The starting design is an 81-residue minibinder that lays two helices across a VRR-NUC domain-containing protein from Micrococcales. All structures and binding outcomes here are computed predictions, and none comes from an experiment.

Target: MSERQLQELIIDLAKRMGWLSFHDYDSRRSTPGFPDLVMVHPRQCRILWRELKSETGTTRAEQKAWISALSLVGADVDVWRPRDWVSGRIERELRGQ

Starting design: GKSKKERREEVKAKYHKKMNKVEGKMIKAFLKTEAKLAKASGKDKRKILEDLVEIMEKAIDEVDELREERDEELEEVDADN

Predicted starting complex, target first:
């Protein structure tokens, strides 16, 4: 499963659950290393920052820097992979359960 | 003169630049929101995130409009031989 395919699945699921999603529309000219998804659910009082990777994809230095900085300020930031979709982890995180 | 390929690339570059400006504004809004959330109580957090949603909805609409304008200009280039 590609990062693009994973992203499409997540955005569709998140929308049905009441999340509003922001994703990078043109990655070649986006801020280097900025996470792929930022999702907001006001009623759950949550904002999620998620870097998407293929099953074997590695996190680049610029991506690690963004993840570290966001984590230090208390943001909910993590990496999601196809295995997290298959296992149901992504769905559970979106539900807040 | 410019080829059709060159004219198409010019249109794509023009709209990519406009979309990057929208993205830059949203990145700033997300970071400002995290700073506000770090200082906020639970009641205030909902309002902060509702305000962010309004900004996001406007940005999404703006990107959608830019995509439509880009596609229209590309169709004009393709039709103009």
């Amino acid at each position: 499963m590609s990062e693009r395919q994973l992203q499409e699945l997540i955005i569709d699921l998140a929308k049905r659950m009441g999340w509003l999603s922001f994703h990078d529309y043109d990655s070649r000219r986006s801020t280097p290393g900025f996470p792929d998804l930022v999702m907001v659910h006001p009623r759950q009082c949550r904002i999620l920052w998620r870097e998407l990777k293929s099953e074997t994809g590695t996190t680049r230095a610029e991506q690690k820097a963004w993840i570290s900085a966001l984590s230090l300020v208390g943001a909910d930031v993590d990496v999601w992979r196809p295995r997290d979709w298959v296992s149901g982890r992504i769905e559970r995180e979106l539900r807040g359960q | 003169g410019k080829s059709k390929k060159e004219r198409r690339e010019e249109v794509k570059a023009k709209y990519h630049k406009k979309m990057n400006k929208v993205e830059g504004k949203m990145i700033k809004a997300f970071l400002k929101t995290e700073a506000k959330l770090a200082k906020a109580s639970g009641k205030d957090k909902r309002k902060i995130l509702e305000d962010l949603v309004e900004i996001m909805e406007k940005a999404i609409d703006e990107v959608d409009e830019l995509r439509e304008e880009r596609d229209e200009e590309l169709e004009e280039v393709d039709a103009d031989n």

The binder's first helix sets Met26, Ile27, Phe30 and Leu31 against a largely aromatic target surface formed by Phe22, Phe34, Trp49 and Trp66. On its second helix, Leu49, Leu52, Val53, Met56 and Ile60 cover a nonpolar strip running from the target's Pro42 past Val40 to Leu20. Every edit below is to the binder.

## Design 1: Asn20Trp, Val53Leu, Met56Trp

Asn20 hydrogen-bonds to the backbone of target Arg29, while Val53 and Met56 share target Leu20 and Val40. The design ranks far worse than the start. Trp20 meets target Ser30 but loses the hydrogen bond. Trp56 reaches target Phe22, yet the binder's Leu49 leaves target Val40, suggesting that the added bulk displaces the helix.

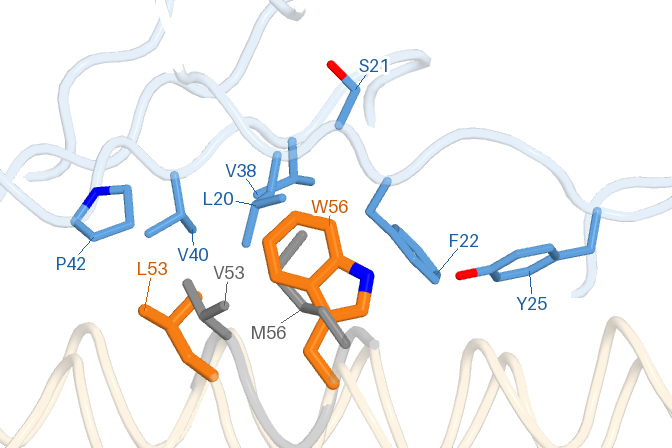
Met56Trp and Val53Leu near target Leu20, Phe22 and Val40, with old side chains gray, new ones orange and target residues blue. These views use one predicted model apiece and draw its polar contacts as dashes; the discussion ignores those that don't recur across predictions.

## Design 2: Met19Asn, Val63Leu

Met19 has no lasting target contact, and Val63 rests on target Tyr25. The predicted effect is positive, making this the best design so far, and both edits carry forward. Asn19 stays unengaged, while Leu63 meets target Phe22. Leucine's longer reach toward that ring is a plausible cause, though neither edit is tried alone.

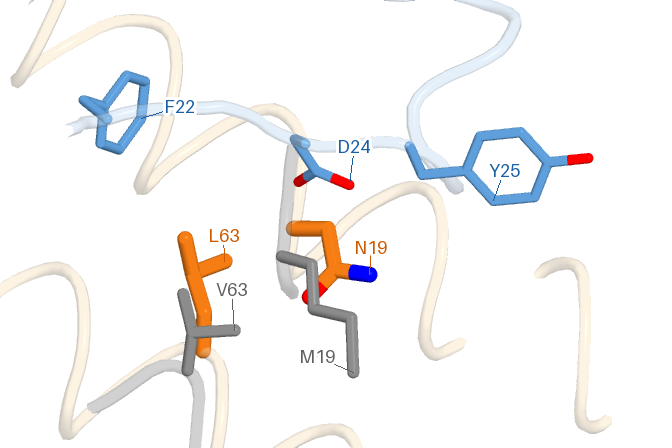
Val63Leu and Met19Asn with target Phe22, Asp24 and Tyr25.

## Design 3: Arg46Met, Glu57Asp

On the second helix, Arg46 lies against target Pro42, close to the like charge of target Arg43. Glu57 grazes target Leu20. Computed binding is about unchanged, and neither edit is kept. Met46 holds the proline contact without the charge, and Asp57 remains peripheral. Any relief of repulsion seems small or offset.

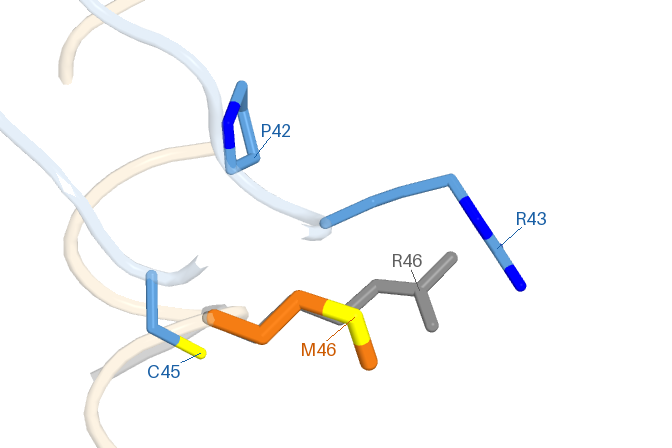
Arg46Met beside target Pro42, Arg43 and Cys45.

## Design 4: Ile27Leu, Leu31Phe

Ile27 sits on target Thr31 and Phe34, and Leu31 on target Trp66. This pair ranks worse and is dropped. Leu27 trades target Thr31 for Trp66, while Phe31 extends to target Leu70. Both remain hydrophobic, so shape probably matters here more than extra reach.

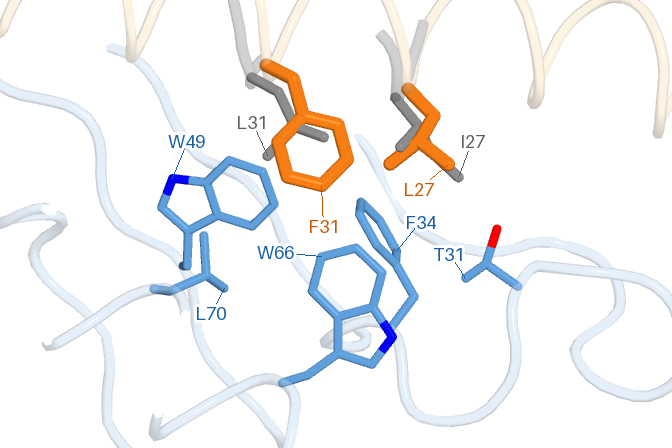
Ile27Leu and Leu31Phe among target Thr31, Phe34, Trp66 and Leu70.

## Design 5: Glu34Leu, Glu57Asn

Glu34 hydrogen-bonds to target Trp49 and touches Ala75, whereas Glu57 only skims target Leu20. Computed binding goes down sharply, with no reliable docked arrangement. Leucine cannot accept a hydrogen bond from the tryptophan's ring NH, which makes Glu34Leu the likelier cause.

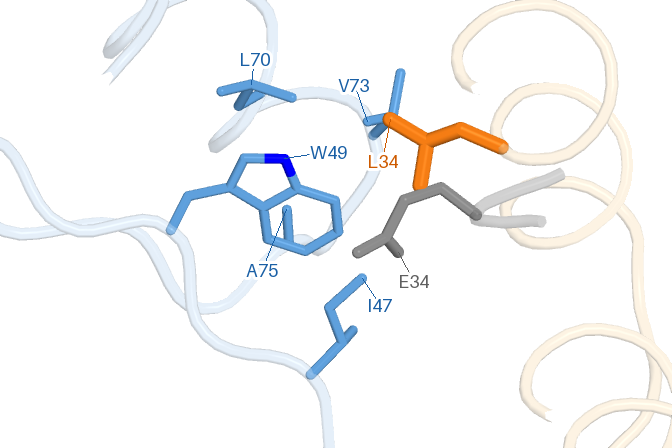
Glu34Leu near target Ile47, Trp49 and Ala75.

## Design 6: His16Gln, Glu23His, Ile60Met

His16 leans on target Arg28 and Arg29, Glu23 sits near the similarly charged target Asp24, and Ile60 contacts target Leu20. The ranking hardly moves, so design 2 stays. The binder's His23 and Met60 both gain target Phe22, but Gln16 loses the arginines. These gains and losses may cancel.

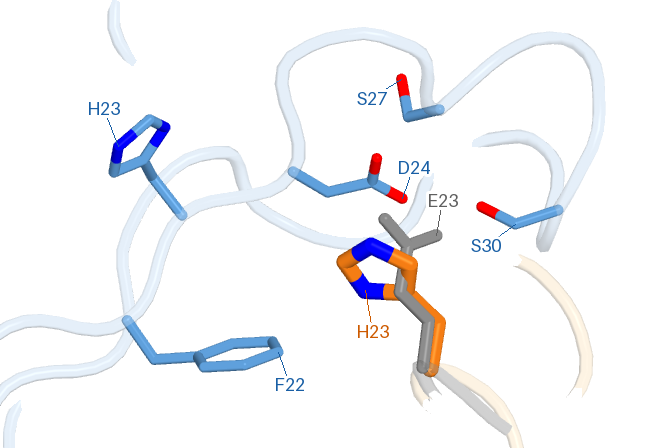
Glu23His beside target Phe22, Asp24 and Ser30.

## Design 7: Glu23Arg, Arg46Asn

Both original residues face like charges, Glu23 at target Asp24 and Arg46 at target Arg43. The edits are expected to reduce affinity greatly and are discarded. Arg23 forms a salt bridge with target Asp24, and Asn46 swaps packing on target Pro42 for a hydrogen bond to its backbone. The lost packing may matter, but these attractive-looking contacts do not explain so large a fall.

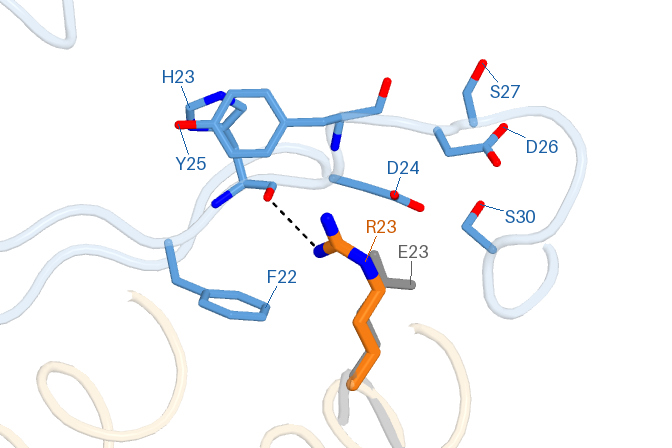
Glu23Arg with target Phe22, Asp24 and Tyr25.

## Design 8: Glu23Tyr, Leu52Met

Glu23 neighbors target Asp24, and Leu52 rests on target Val40. The predicted effect is strongly negative, and the binder's placement becomes uncertain. Tyrosine may crowd the target loop, or flexible methionine may fit the valine less well than leucine does.

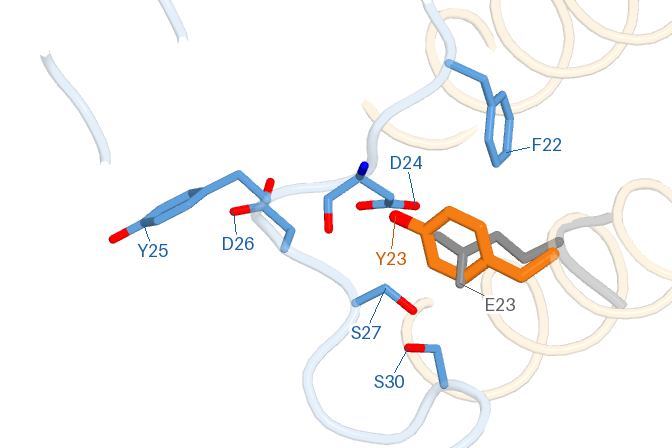
Glu23Tyr, overlaid on the earlier pose, near target Phe22, Asp24 and Ser30.

## Design 9: Arg46Met, Asp64Glu, Arg67Met

Arg46 touches target Pro42, while Asp64 and Arg67 have no stable partners in design 2. Computed binding goes up, and all three edits pass into the new best design so far. Met46 keeps the proline contact, and both Glu64 and Met67 settle against target Tyr25. Since Arg46Met brought no net gain in design 3, the added cover for the tyrosine ring is the likelier source, though no single edit is isolated.

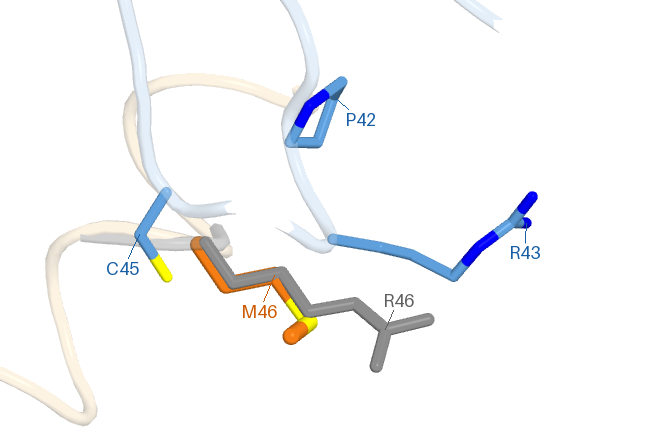
Arg46Met next to target Pro42, Arg43 and Cys45.

## Design 10: Glu23Met, Glu75Ala, Val77Ile

Glu23 now only brushes target Phe22 and the loop after it. Glu75 and Val77 make no regular target contact. The result ranks far worse than design 9. Met23 meets target Phe22 and Asp24, but Met46 leaves target Pro42 and Met67 leaves target Tyr25. Loosening at both ends of the second helix's contact surface could account for the drop, although its trigger is unclear.

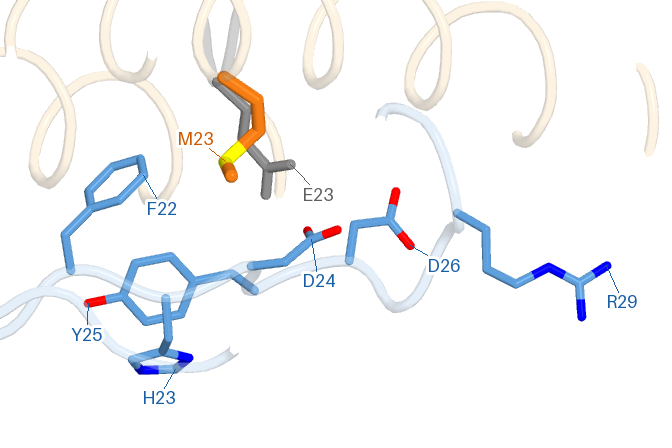
Glu23Met alongside target Phe22, Asp24 and Arg29.

## Design 11: Glu23Met, Glu68Ala

The lightly engaged Glu23 changes together with Glu68, which has no consistent target partner. No clear change in affinity is predicted, and design 9 remains. Met23 contacts target Phe22, Asp24 and Ser30. Asn19 gains hydrogen bonds to the latter two, while His16 loses its bond to target Asp26. Methionine thus seems tolerable here, and is unlikely to explain design 10 by itself.

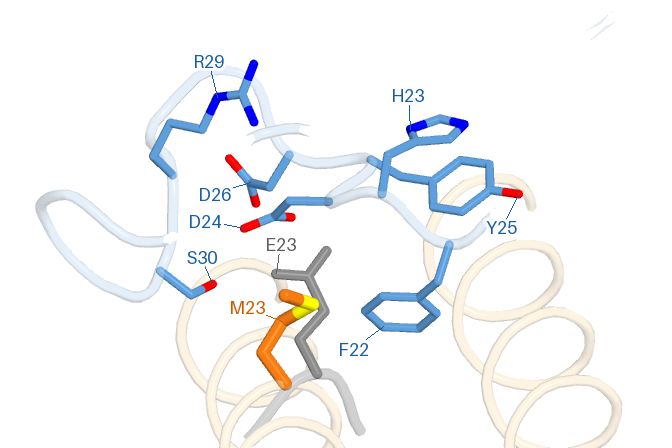
Glu23Met against target Phe22, Asp24 and Ser30.

## Design 12: Glu23Met, Glu65Lys, Asp80Ser

Glu23 skirts the target loop, while Glu65 and Asp80 have no persistent target contacts. This design ranks far worse and lacks a dependable pose. The contacts offer no explanation, although the edits together make the binder considerably less acidic.

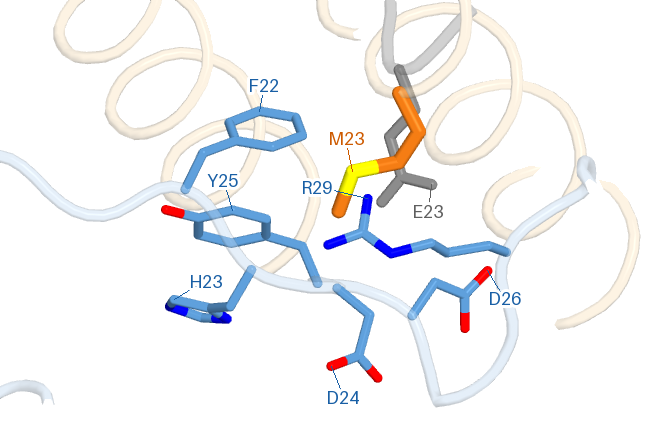
Glu23Met, superimposed on the earlier pose, near target Phe22, Asp24 and Arg29.

## Design 13: Leu52Tyr, Met56Ile

Both Leu52 and Met56 press on target Val40, and Met56 also meets target Leu20. A large loss of affinity is expected, and no convincing complex emerges. A bulky tyrosine and a beta-branched isoleucine may fit poorly on a strip that suits leucine and methionine.

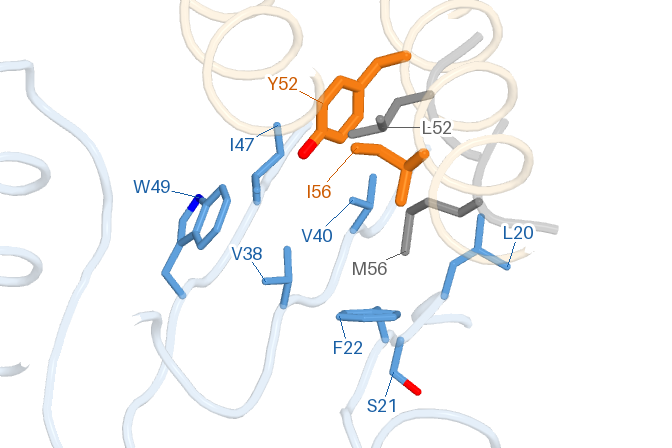
Met56Ile and Leu52Tyr near target Leu20, Val40 and Ile47.

## Design 14: His16Gln, Phe30Gln, Met67Lys

His16 hydrogen-bonds to target Asp26, Phe30 nestles among target Phe22, Val38 and Trp49, and Met67 covers target Tyr25. Computed binding falls steeply, leaving no trustworthy pose. His16Gln appeared without net harm in design 6, so suspicion falls on the two lost hydrophobic side chains, especially the central Phe30.

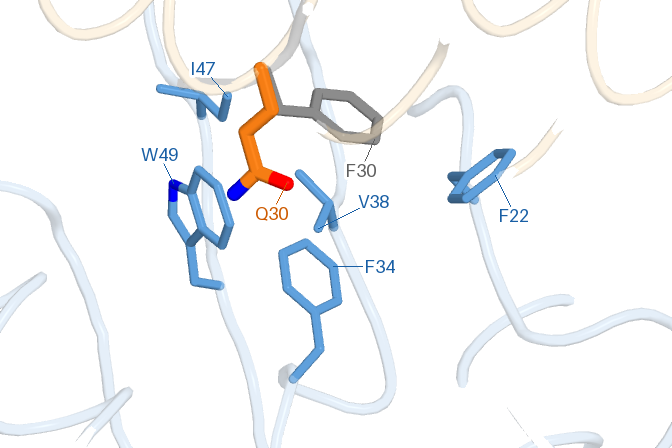
Phe30Gln, placed on the earlier pose, among target Phe22, Val38 and Trp49.

## Design 15: Asn19Phe, Glu23Arg, Ile27Phe

Asn19 and Glu23 lightly touch the target loop around Tyr25, while Ile27 contacts target Thr31 and Phe34. The predicted effect is negative, and the edits are dropped. Phe19 meets target Asp26, and Arg23 meets target Phe22. Phe27 reaches target Trp49 and Trp66, but Leu31 loses the latter. As in design 4, position 27 gives up target Thr31, hinting that isoleucine fits better.

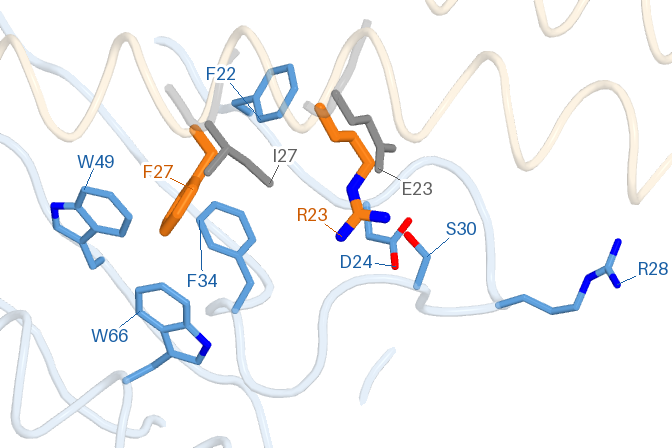
Glu23Arg and Ile27Phe with target Phe22, Phe34, Trp49 and Trp66.

## Design 16: Glu23Asp, Glu34Asp, Leu52Phe

Glu23 has only glancing contacts, Glu34 hydrogen-bonds to target Trp49, and Leu52 sits on target Val40. The design ranks far worse, with its position on the target unresolved. Aspartate may be too short to reach the tryptophan, and phenylalanine may suit the valine poorly.

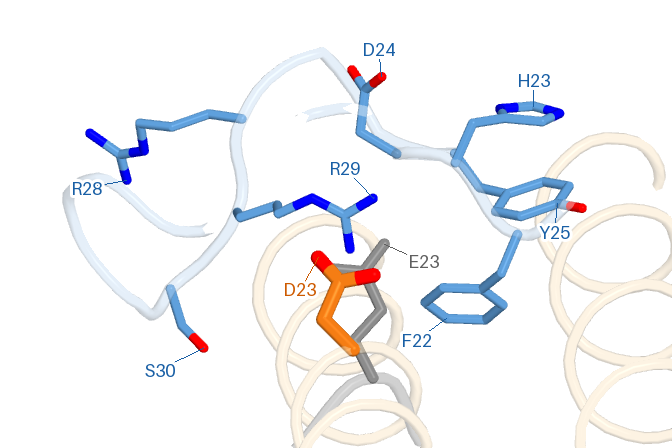
Glu23Asp, mapped onto the earlier pose, beside target Phe22, Asp24 and Arg29.

## The final design

Design 9 is the best overall. It carries Met19Asn, Arg46Met, Val63Leu, Asp64Glu and Arg67Met, ranks better than the start, and has a confidently predicted interface.

Final design: GKSKKERREEVKAKYHKKNNKVEGKMIKAFLKTEAKLAKASGKDKMKILEDLVEIMEKAIDELEELMEERDEELEEVDADN

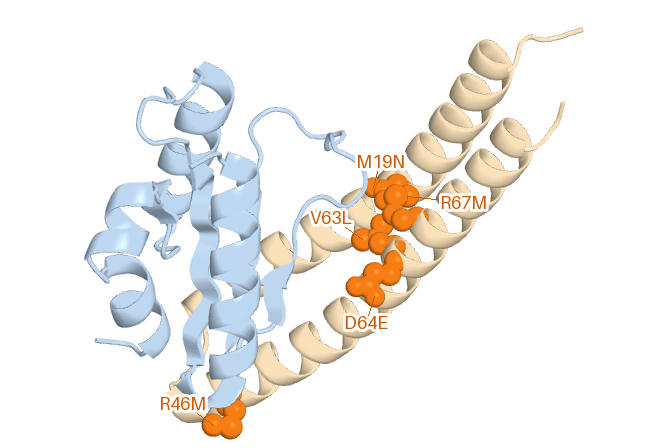
The final complex, with the target pale blue, the binder pale orange and side chains that differ from the start as orange spheres.

## What this target wants

On the first helix, the predictions favor an aromatic Phe30 against target Phe22, Val38 and Trp49, flanked by aliphatic Met26, Ile27 and Leu31. They also favor Glu34, which has the length and chemistry to hydrogen-bond to target Trp49.

On the second helix, they favor medium-sized hydrophobic side chains at 49, 52, 53, 56 and 60 along the target's Leu20, Val40 and Pro42, with Met46 also on the proline. Both improvements arrive with new packing farther along this helix, where Leu63, Glu64 and Met67 end up around target Tyr25 and Leu63 also touches target Phe22.

The predictions argue against bulky aromatics at binder positions 27, 31, 52 and 56, a polar residue at 30, and replacing Glu34. No substitution at 23 yields a better design, even with a salt bridge. Because the edits always come in groups, each of these preferences remains an inference.